Substitutions in an antibody Fv against an archaeal DUF3303 protein

A helical lysine stood out in the site on this archaeal DUF3303 domain-containing protein, offering both a charge to pair with and a long hydrocarbon stem to lean against. The structures and binding outcomes here were all computed, and none was measured.

Target sequence: MKTYLTIWFYSEGASPLEVVEKLRSMGFEPLRGYHDHVYDWGRKKVELIEVLQLANKVHETLKGMKVIYKLETEE

Starting Fv: VH: QVQLVQSGAEVKKPGSSVKVSCKASGYTFTDYYMHWVRQAPGQGLEWIGVIIPEDDRKAYNQKFKGRATITADKSTSTAYMELSSLRSEDTAVYYCARVSLGDDDEEDYEYVWGQGTLVTVSS VL: QIQLTQSPSSLSASVGDRVTITCSASSSTYWLYWYQQKPGKAPKAWIYKASNLLSGVPSRFSGSGSGTDYTLTISSLQPEDFATYYCQQDLSIPLTFGGGTKVEIK

H: and L: mark the binder's heavy and light chains, and residues without a prefix belong to the target. Numbering is sequential along each chain. In the starting model, L:Asp90 formed a salt bridge with that lysine, Lys57, while CDR-L1 ran alongside Ser25 and heavy-chain side chains gathered around Ile49.

1. The first trial looked at L:p.Trp31Gln, and the predicted call was reduced binding. In CDR-L1, the tryptophan had rested against Lys57, Glu60 and Thr61 and hydrogen-bonded to Thr61. The variant could not be placed reliably. Glutamine can donate a hydrogen bond too, so the missing ingredient was probably the broad indole surface.

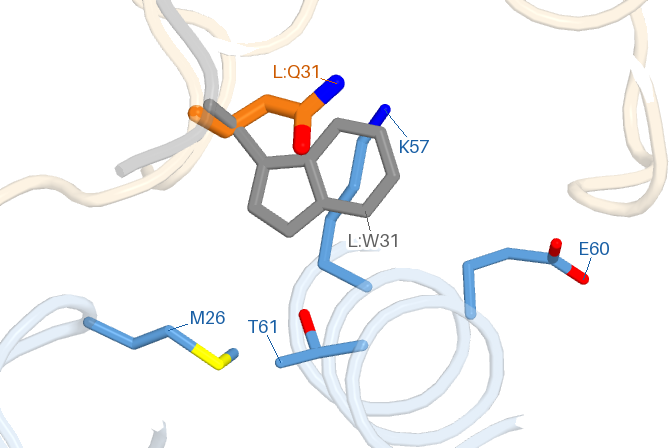
L:p.Trp31Gln overlaid on the earlier pose near Lys57, Glu60 and Thr61, with the old side chain gray, the new one orange and target residues blue. Here and below, any dashes link polar atoms that lie close in one sampled model; only those that persist from model to model count as bonds in the text.

2. With L:p.Tyr30Ser and L:p.Trp31Tyr, the binder was predicted to grip the target worse. L:Tyr30 had covered Ser25, Met26 and Thr61, hydrogen-bonding to Lys22 and, backbone to backbone, to Ser25. No dependable pose emerged. Shrinking both neighbouring aromatics plausibly removed too much surface, though their separate effects could not be assigned.

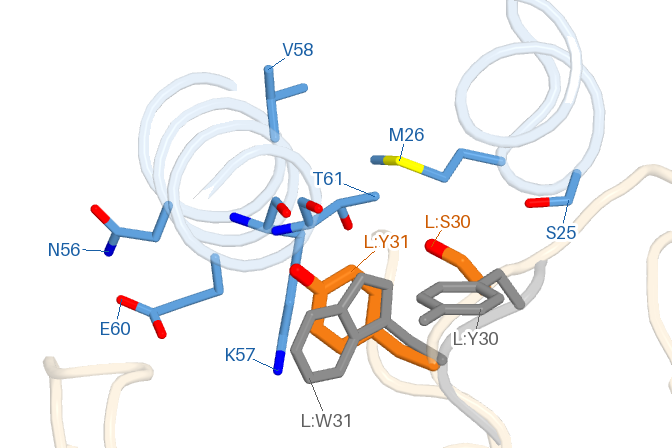
L:p.Tyr30Ser and L:p.Trp31Tyr overlaid on the earlier pose near Ser25, Met26, Lys57 and Thr61.

3. The mutant L:p.Leu91Phe was classified computationally as affinity-reducing. This CDR-L3 leucine had nestled among Met26, Leu54 and Lys57, and the variant's placement was uncertain. Phenylalanine is also hydrophobic, which suggested that its larger, rigid ring was a poor shape for the patch.

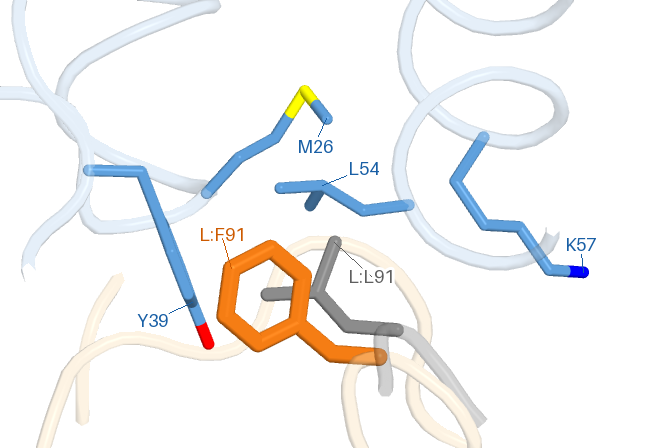
L:p.Leu91Phe overlaid on the earlier pose beside Met26, Leu54 and Lys57.

4. The H:p.Asp103His variant, built from the running best, was predicted to be neither stronger nor weaker. The CDR-H3 aspartate had only grazed His59, Glu60 and Lys63. Histidine lay against Glu60 and made a backbone hydrogen bond to Lys63, but L:Tyr30 lost its contact with Met26. Gain and loss may have cancelled, and the starting design remained the running best.

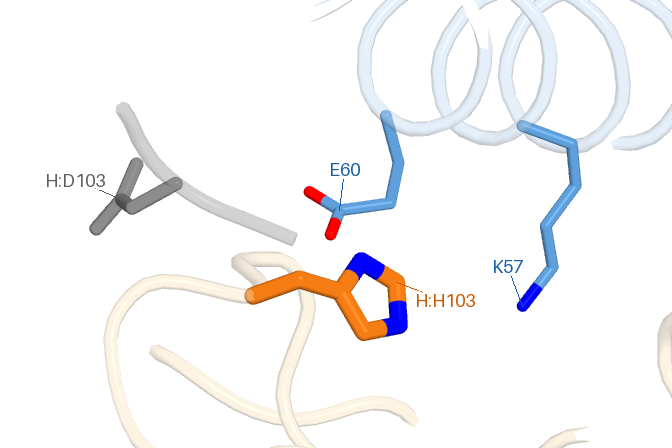
H:p.Asp103His near Lys57 and Glu60, with the old binder overlaid on the new pose.

5. Assessed for target binding, L:p.Ser28Gly was predicted to bind more strongly than the running best. The CDR-L1 serine had contacted Ser25 and hydrogen-bonded to the Arg24 backbone, whereas glycine merely brushed Ser25, Met26 and Gly27. These contacts did not explain the gain, although glycine's backbone freedom may have let the loop settle more comfortably. The substitution was carried forward.

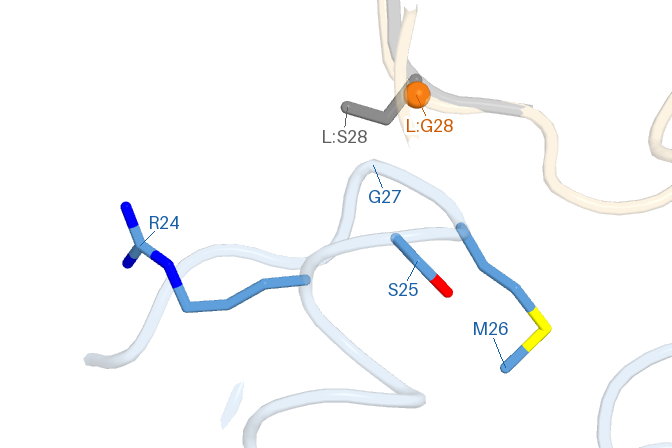
L:p.Ser28Gly beside Arg24, Ser25, Met26 and Gly27.

6. This trial looked at H:p.Tyr33Ile, and the predicted call was greatly reduced binding. The CDR-H1 tyrosine had leaned on Ile49 and hydrogen-bonded to Asn56. The variant gave no trustworthy pose. Isoleucine kept the hydrophobic character but lacked the ring and hydroxyl, so it probably could not span both nonpolar and polar parts of the helix.

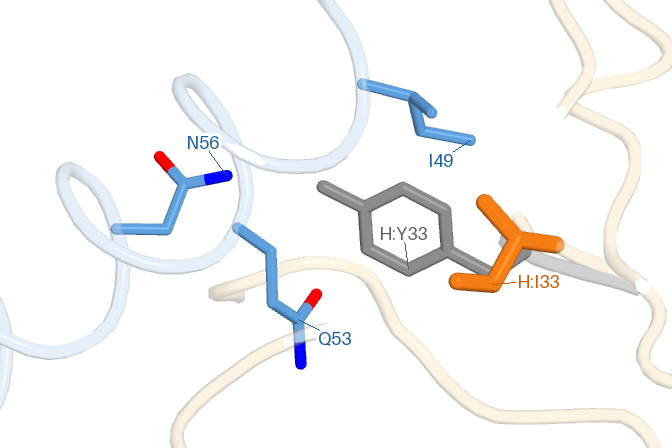
H:p.Tyr33Ile beside Ile49, Gln53 and Asn56.

7. With L:p.Ser92Asp, the binder was expected to grip the target far worse. The CDR-L3 serine had made only glancing contact with Tyr39, Trp41 and Gln53, and the variant's contacts could not be established. Such light contact did not account for the large drop. Possibly a carboxylate was costly to strip of water beside the aromatic rings.

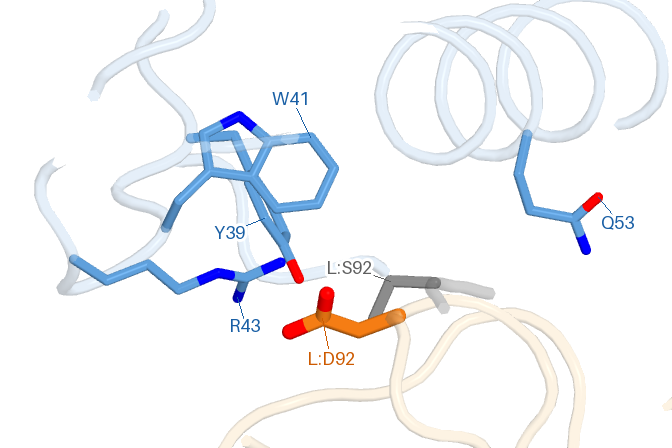
L:p.Ser92Asp overlaid on the earlier pose near Tyr39, Trp41, Arg43 and Gln53.

8. The double mutant H:p.Asp103Gln with L:p.Leu91Met was classified as strongly affinity-reducing in the prediction. H:Asp103 had skimmed Glu60 and Lys63, while L:Leu91 had sat against Met26, Leu54 and Lys57. No reliable complex was obtained. The leucine's closer involvement made its replacement the likelier cause, but this trial alone could not separate the two.

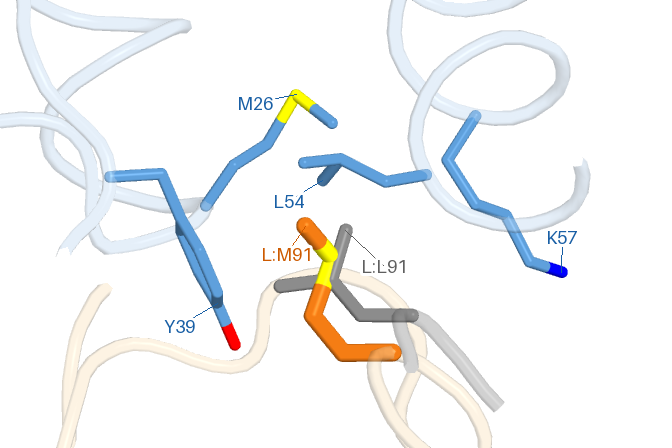
L:p.Leu91Met beside Met26, Tyr39, Leu54 and Lys57.

9. Built from the running best, the L:p.Thr29Val variant was modelled as the stronger binder. Trading a hydroxyl for a methyl preserved this CDR-L1 position's backbone hydrogen bond with Ser25. Next door, L:Gly28 gained a backbone-to-backbone bond with Gly27, while L:Leu91 lost contact with Lys57. Valine may therefore have helped indirectly, by adjusting how the loop lay. It was kept alongside L:Gly28.

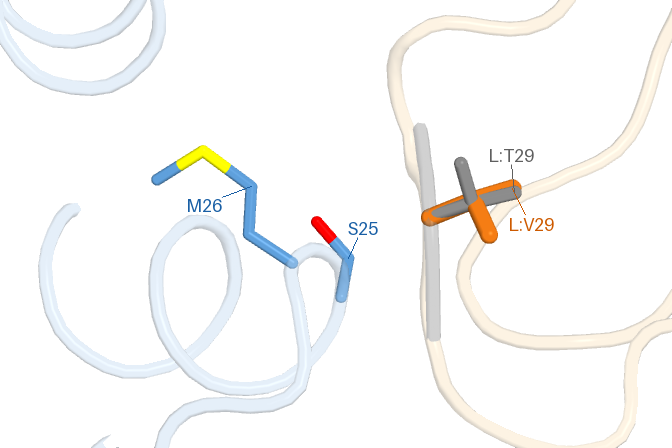
L:p.Thr29Val beside Ser25 and Met26.

10. This trial looked at L:p.Leu91Met alone, and the predicted call was sharply reduced binding. Leucine had still been touching Met26 and Leu54, and the variant could not be positioned with confidence. Methionine was thus damaging without any heavy-chain substitution. Together with the phenylalanine result, this suggested a need for leucine's compact, branched shape.

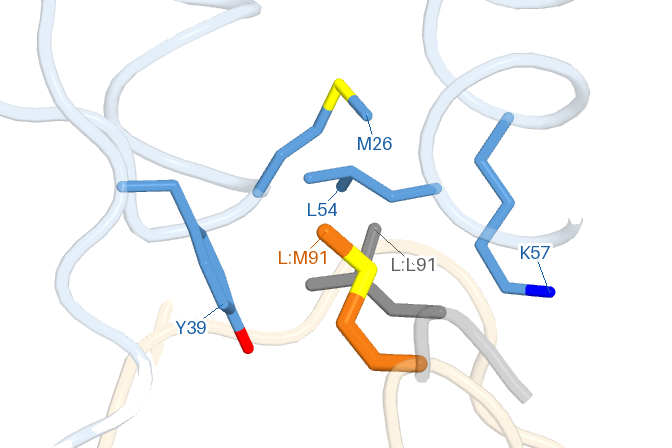
L:p.Leu91Met among Met26, Tyr39, Leu54 and Lys57.

11. With L:p.Tyr30His, the binder's computed grip was far worse. Tyrosine had reached Lys22 with a hydrogen bond while lying across Ser25, Met26 and Thr61. The variant's binding mode remained unresolved. Histidine's smaller, more polar ring probably offered less reach and poorer cover for the methionine.

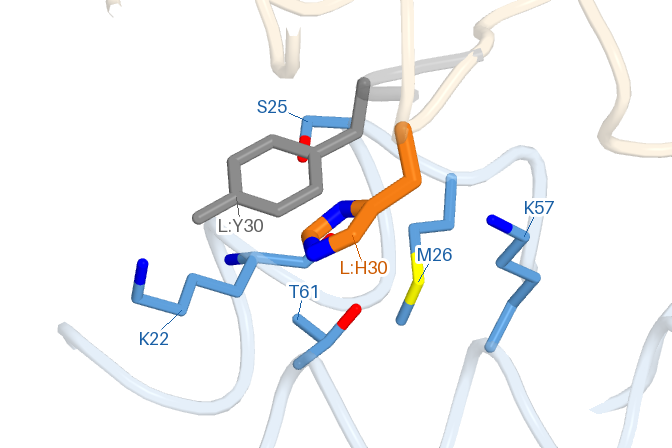
L:p.Tyr30His overlaid on the earlier pose near Lys22, Ser25, Met26 and Thr61.

12. With L:p.Tyr30Trp, the binder was predicted to hold the target far less well. The same tyrosine contacts were at stake, and no convincing pose was found. Tryptophan supplies ample aromatic surface but is bulkier and lacks the hydroxyl. Since smaller and larger rings both fared badly, the position appeared to need tyrosine's particular geometry.

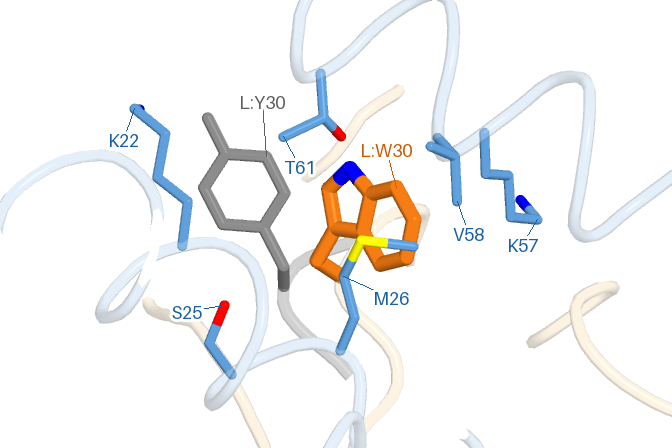
L:p.Tyr30Trp beside Lys22, Ser25, Met26 and Thr61.

13. The mutant H:p.Tyr33Thr was computed to be strongly affinity-reducing. In the running best, tyrosine lay against Ile49 and Gln53 and hydrogen-bonded to the latter, whereas threonine made no persistent contact. H:Val50 also left Ile49, and the hydrogen bonds from L:Gly28 to Gly27 and L:Ser92 to Tyr39 disappeared, although L:Leu91 regained Lys57. Like isoleucine, threonine seemed too short, and the distant losses suggested that tyrosine helped seat both chains.

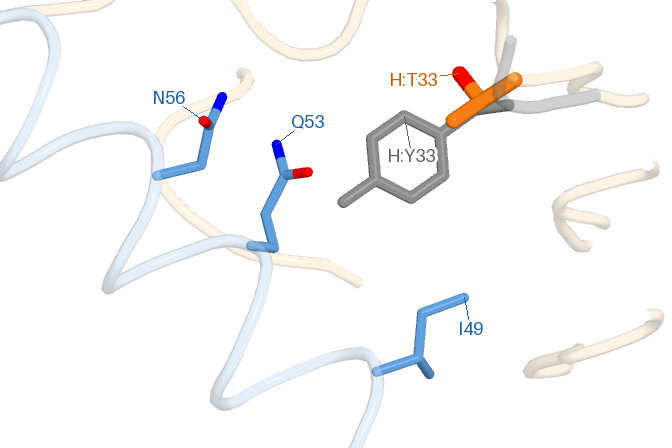
H:p.Tyr33Thr beside Ile49, Gln53 and Asn56.

14. The variant combining H:p.Lys58Thr and L:p.Gly28Ser was predicted to be a much weaker binder than the running best. In CDR-H2, lysine had lightly touched Glu47 and Ile49, and threonine only grazed Ile49. The restored serine contacted Ser25 but lacked glycine's backbone bond with Gly27. H:Tyr33 also lost Gln53, and L:Ser92 lost its bond to Tyr39. This agreed with the earlier preference for glycine, although the heavy-chain substitution may have contributed.

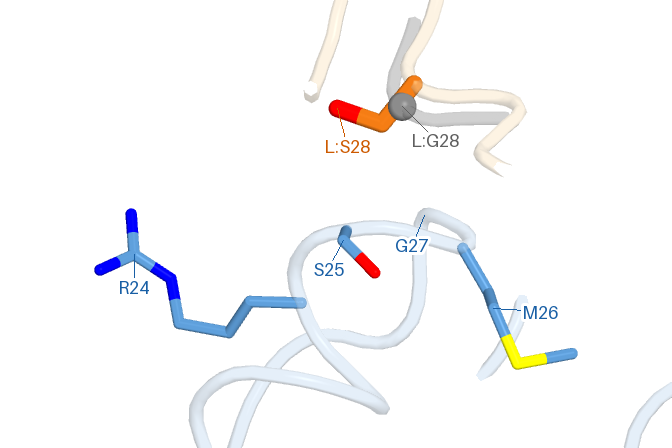
L:p.Gly28Ser beside Arg24, Ser25, Met26 and Gly27.

15. Assessed together, H:p.Asp103Tyr and L:p.Ile93Thr gave stronger predicted binding than the running best. H:Asp103 had held no stable contact, whereas tyrosine hydrogen-bonded to Lys57 and rested on Glu60. In CDR-L3, isoleucine had lain against Glu50 and Gln53. Threonine stayed against Glu50, adding a hydrogen bond to it and a backbone bond to Arg43. Elsewhere, H:Ala59 met Glu50, L:Ser92 settled against Tyr39, and H:Lys65 approached the like-charged Lys45. H:Tyr33 lost its bond to Gln53, and L:Tyr30 lost its Lys22 bond and Ser25 packing. Both new hydroxyl-bearing side chains plausibly suited their charged surroundings, but neither could be credited alone. Both were carried forward.

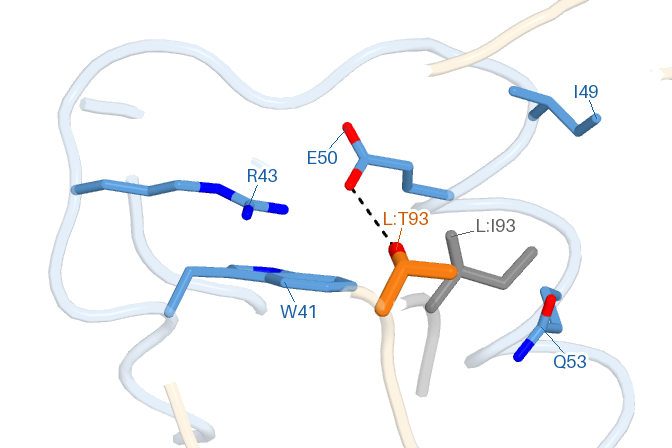
L:p.Ile93Thr beside Arg43, Ile49, Glu50 and Gln53.

16. This trial looked at L:p.Pro94Ala, and the predicted call was greatly reduced binding. Proline had scarcely reached Arg43, and the variant had no well-defined pose, so direct contacts offered little explanation. Its ring restricts the backbone and may have held CDR-L3 in the shape that presented L:Asp90 through L:Thr93 to the target.

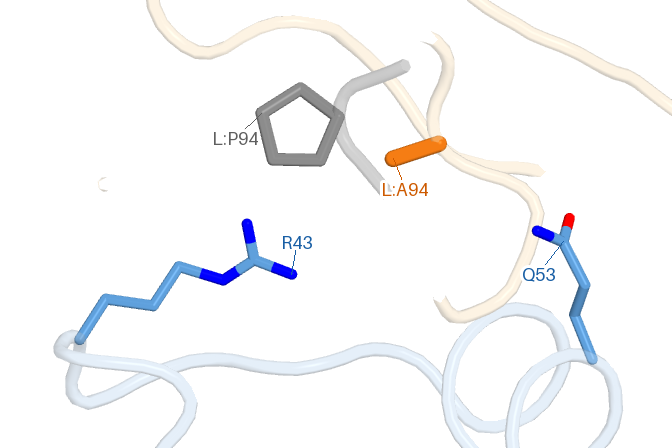
L:p.Pro94Ala overlaid on the earlier pose near Arg43 and Gln53.

17. With H:p.Ala59Lys, the binder was predicted to grip the target far worse. The CDR-H2 alanine had fitted against Glu47 and Glu50, and the variant could not be reliably placed. Lysine might seem a natural partner for those glutamates, but where a methyl group already made contact, there was probably too little room for it.

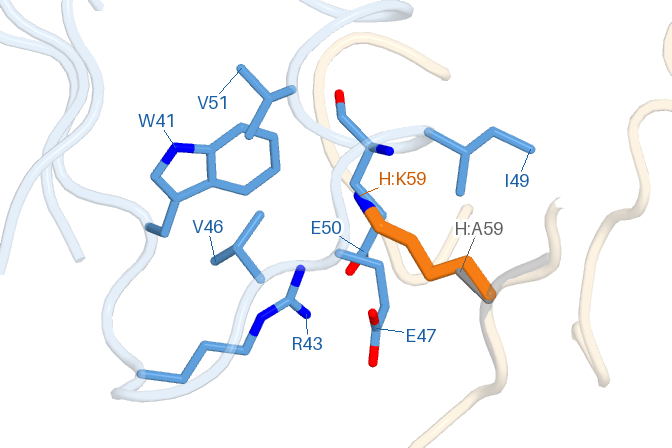
H:p.Ala59Lys overlaid on the earlier pose near Arg43, Glu47, Ile49 and Glu50.

The best design overall came from trial 15 and carried L:p.Ser28Gly, L:p.Thr29Val, L:p.Ile93Thr and H:p.Asp103Tyr. Its predicted binding was far better than that of the starting Fv, with moderate confidence in the modelled interface.

Final Fv: VH: QVQLVQSGAEVKKPGSSVKVSCKASGYTFTDYYMHWVRQAPGQGLEWIGVIIPEDDRKAYNQKFKGRATITADKSTSTAYMELSSLRSEDTAVYYCARVSLGYDDEEDYEYVWGQGTLVTVSS VL: QIQLTQSPSSLSASVGDRVTITCSASSGVYWLYWYQQKPGKAPKAWIYKASNLLSGVPSRFSGSGSGTDYTLTISSLQPEDFATYYCQQDLSTPLTFGGGTKVEIK

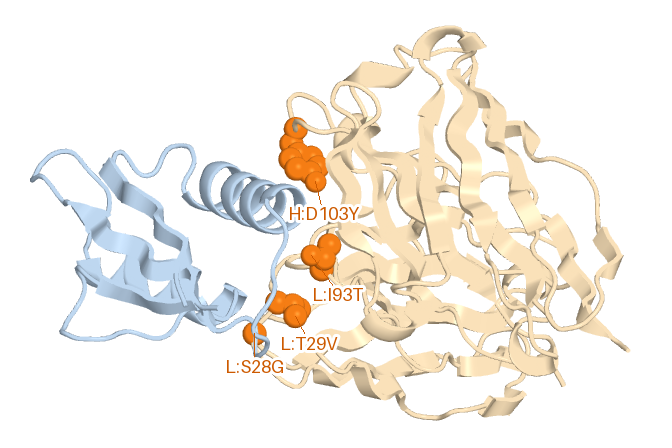
The final complex, with the target pale blue, the binder pale orange and side chains that differ from the start as orange spheres.

Against this target, the predictions favored a closely fitted set of aromatic and aliphatic side chains: H:Tyr33 over Ile49 and Gln53, L:Tyr30 across Lys22, Met26 and Thr61, L:Trp31 along Lys57 and Glu60, and branched L:Leu91 against Met26 and Leu54. The L:Asp90 salt bridge to Lys57 and the contacts of H:Val50 and H:Ile52 with Ile49 were present in both starting and final models, but those positions were never varied.

Around that core, the predictions favored L:Gly28 and L:Val29, where CDR-L1 paired with the target backbone, and the combination of H:Tyr103 and L:Thr93, which offered neutral hydrogen-bonding groups to Lys57 and Glu50. They disfavored resizing the core aromatics, exchanging L:Leu91 for a ring or an unbranched chain, and replacing L:Pro94 with alanine. They also disfavored larger, charged side chains in place of L:Ser92 and H:Ala59, even with an opposite charge nearby on the target.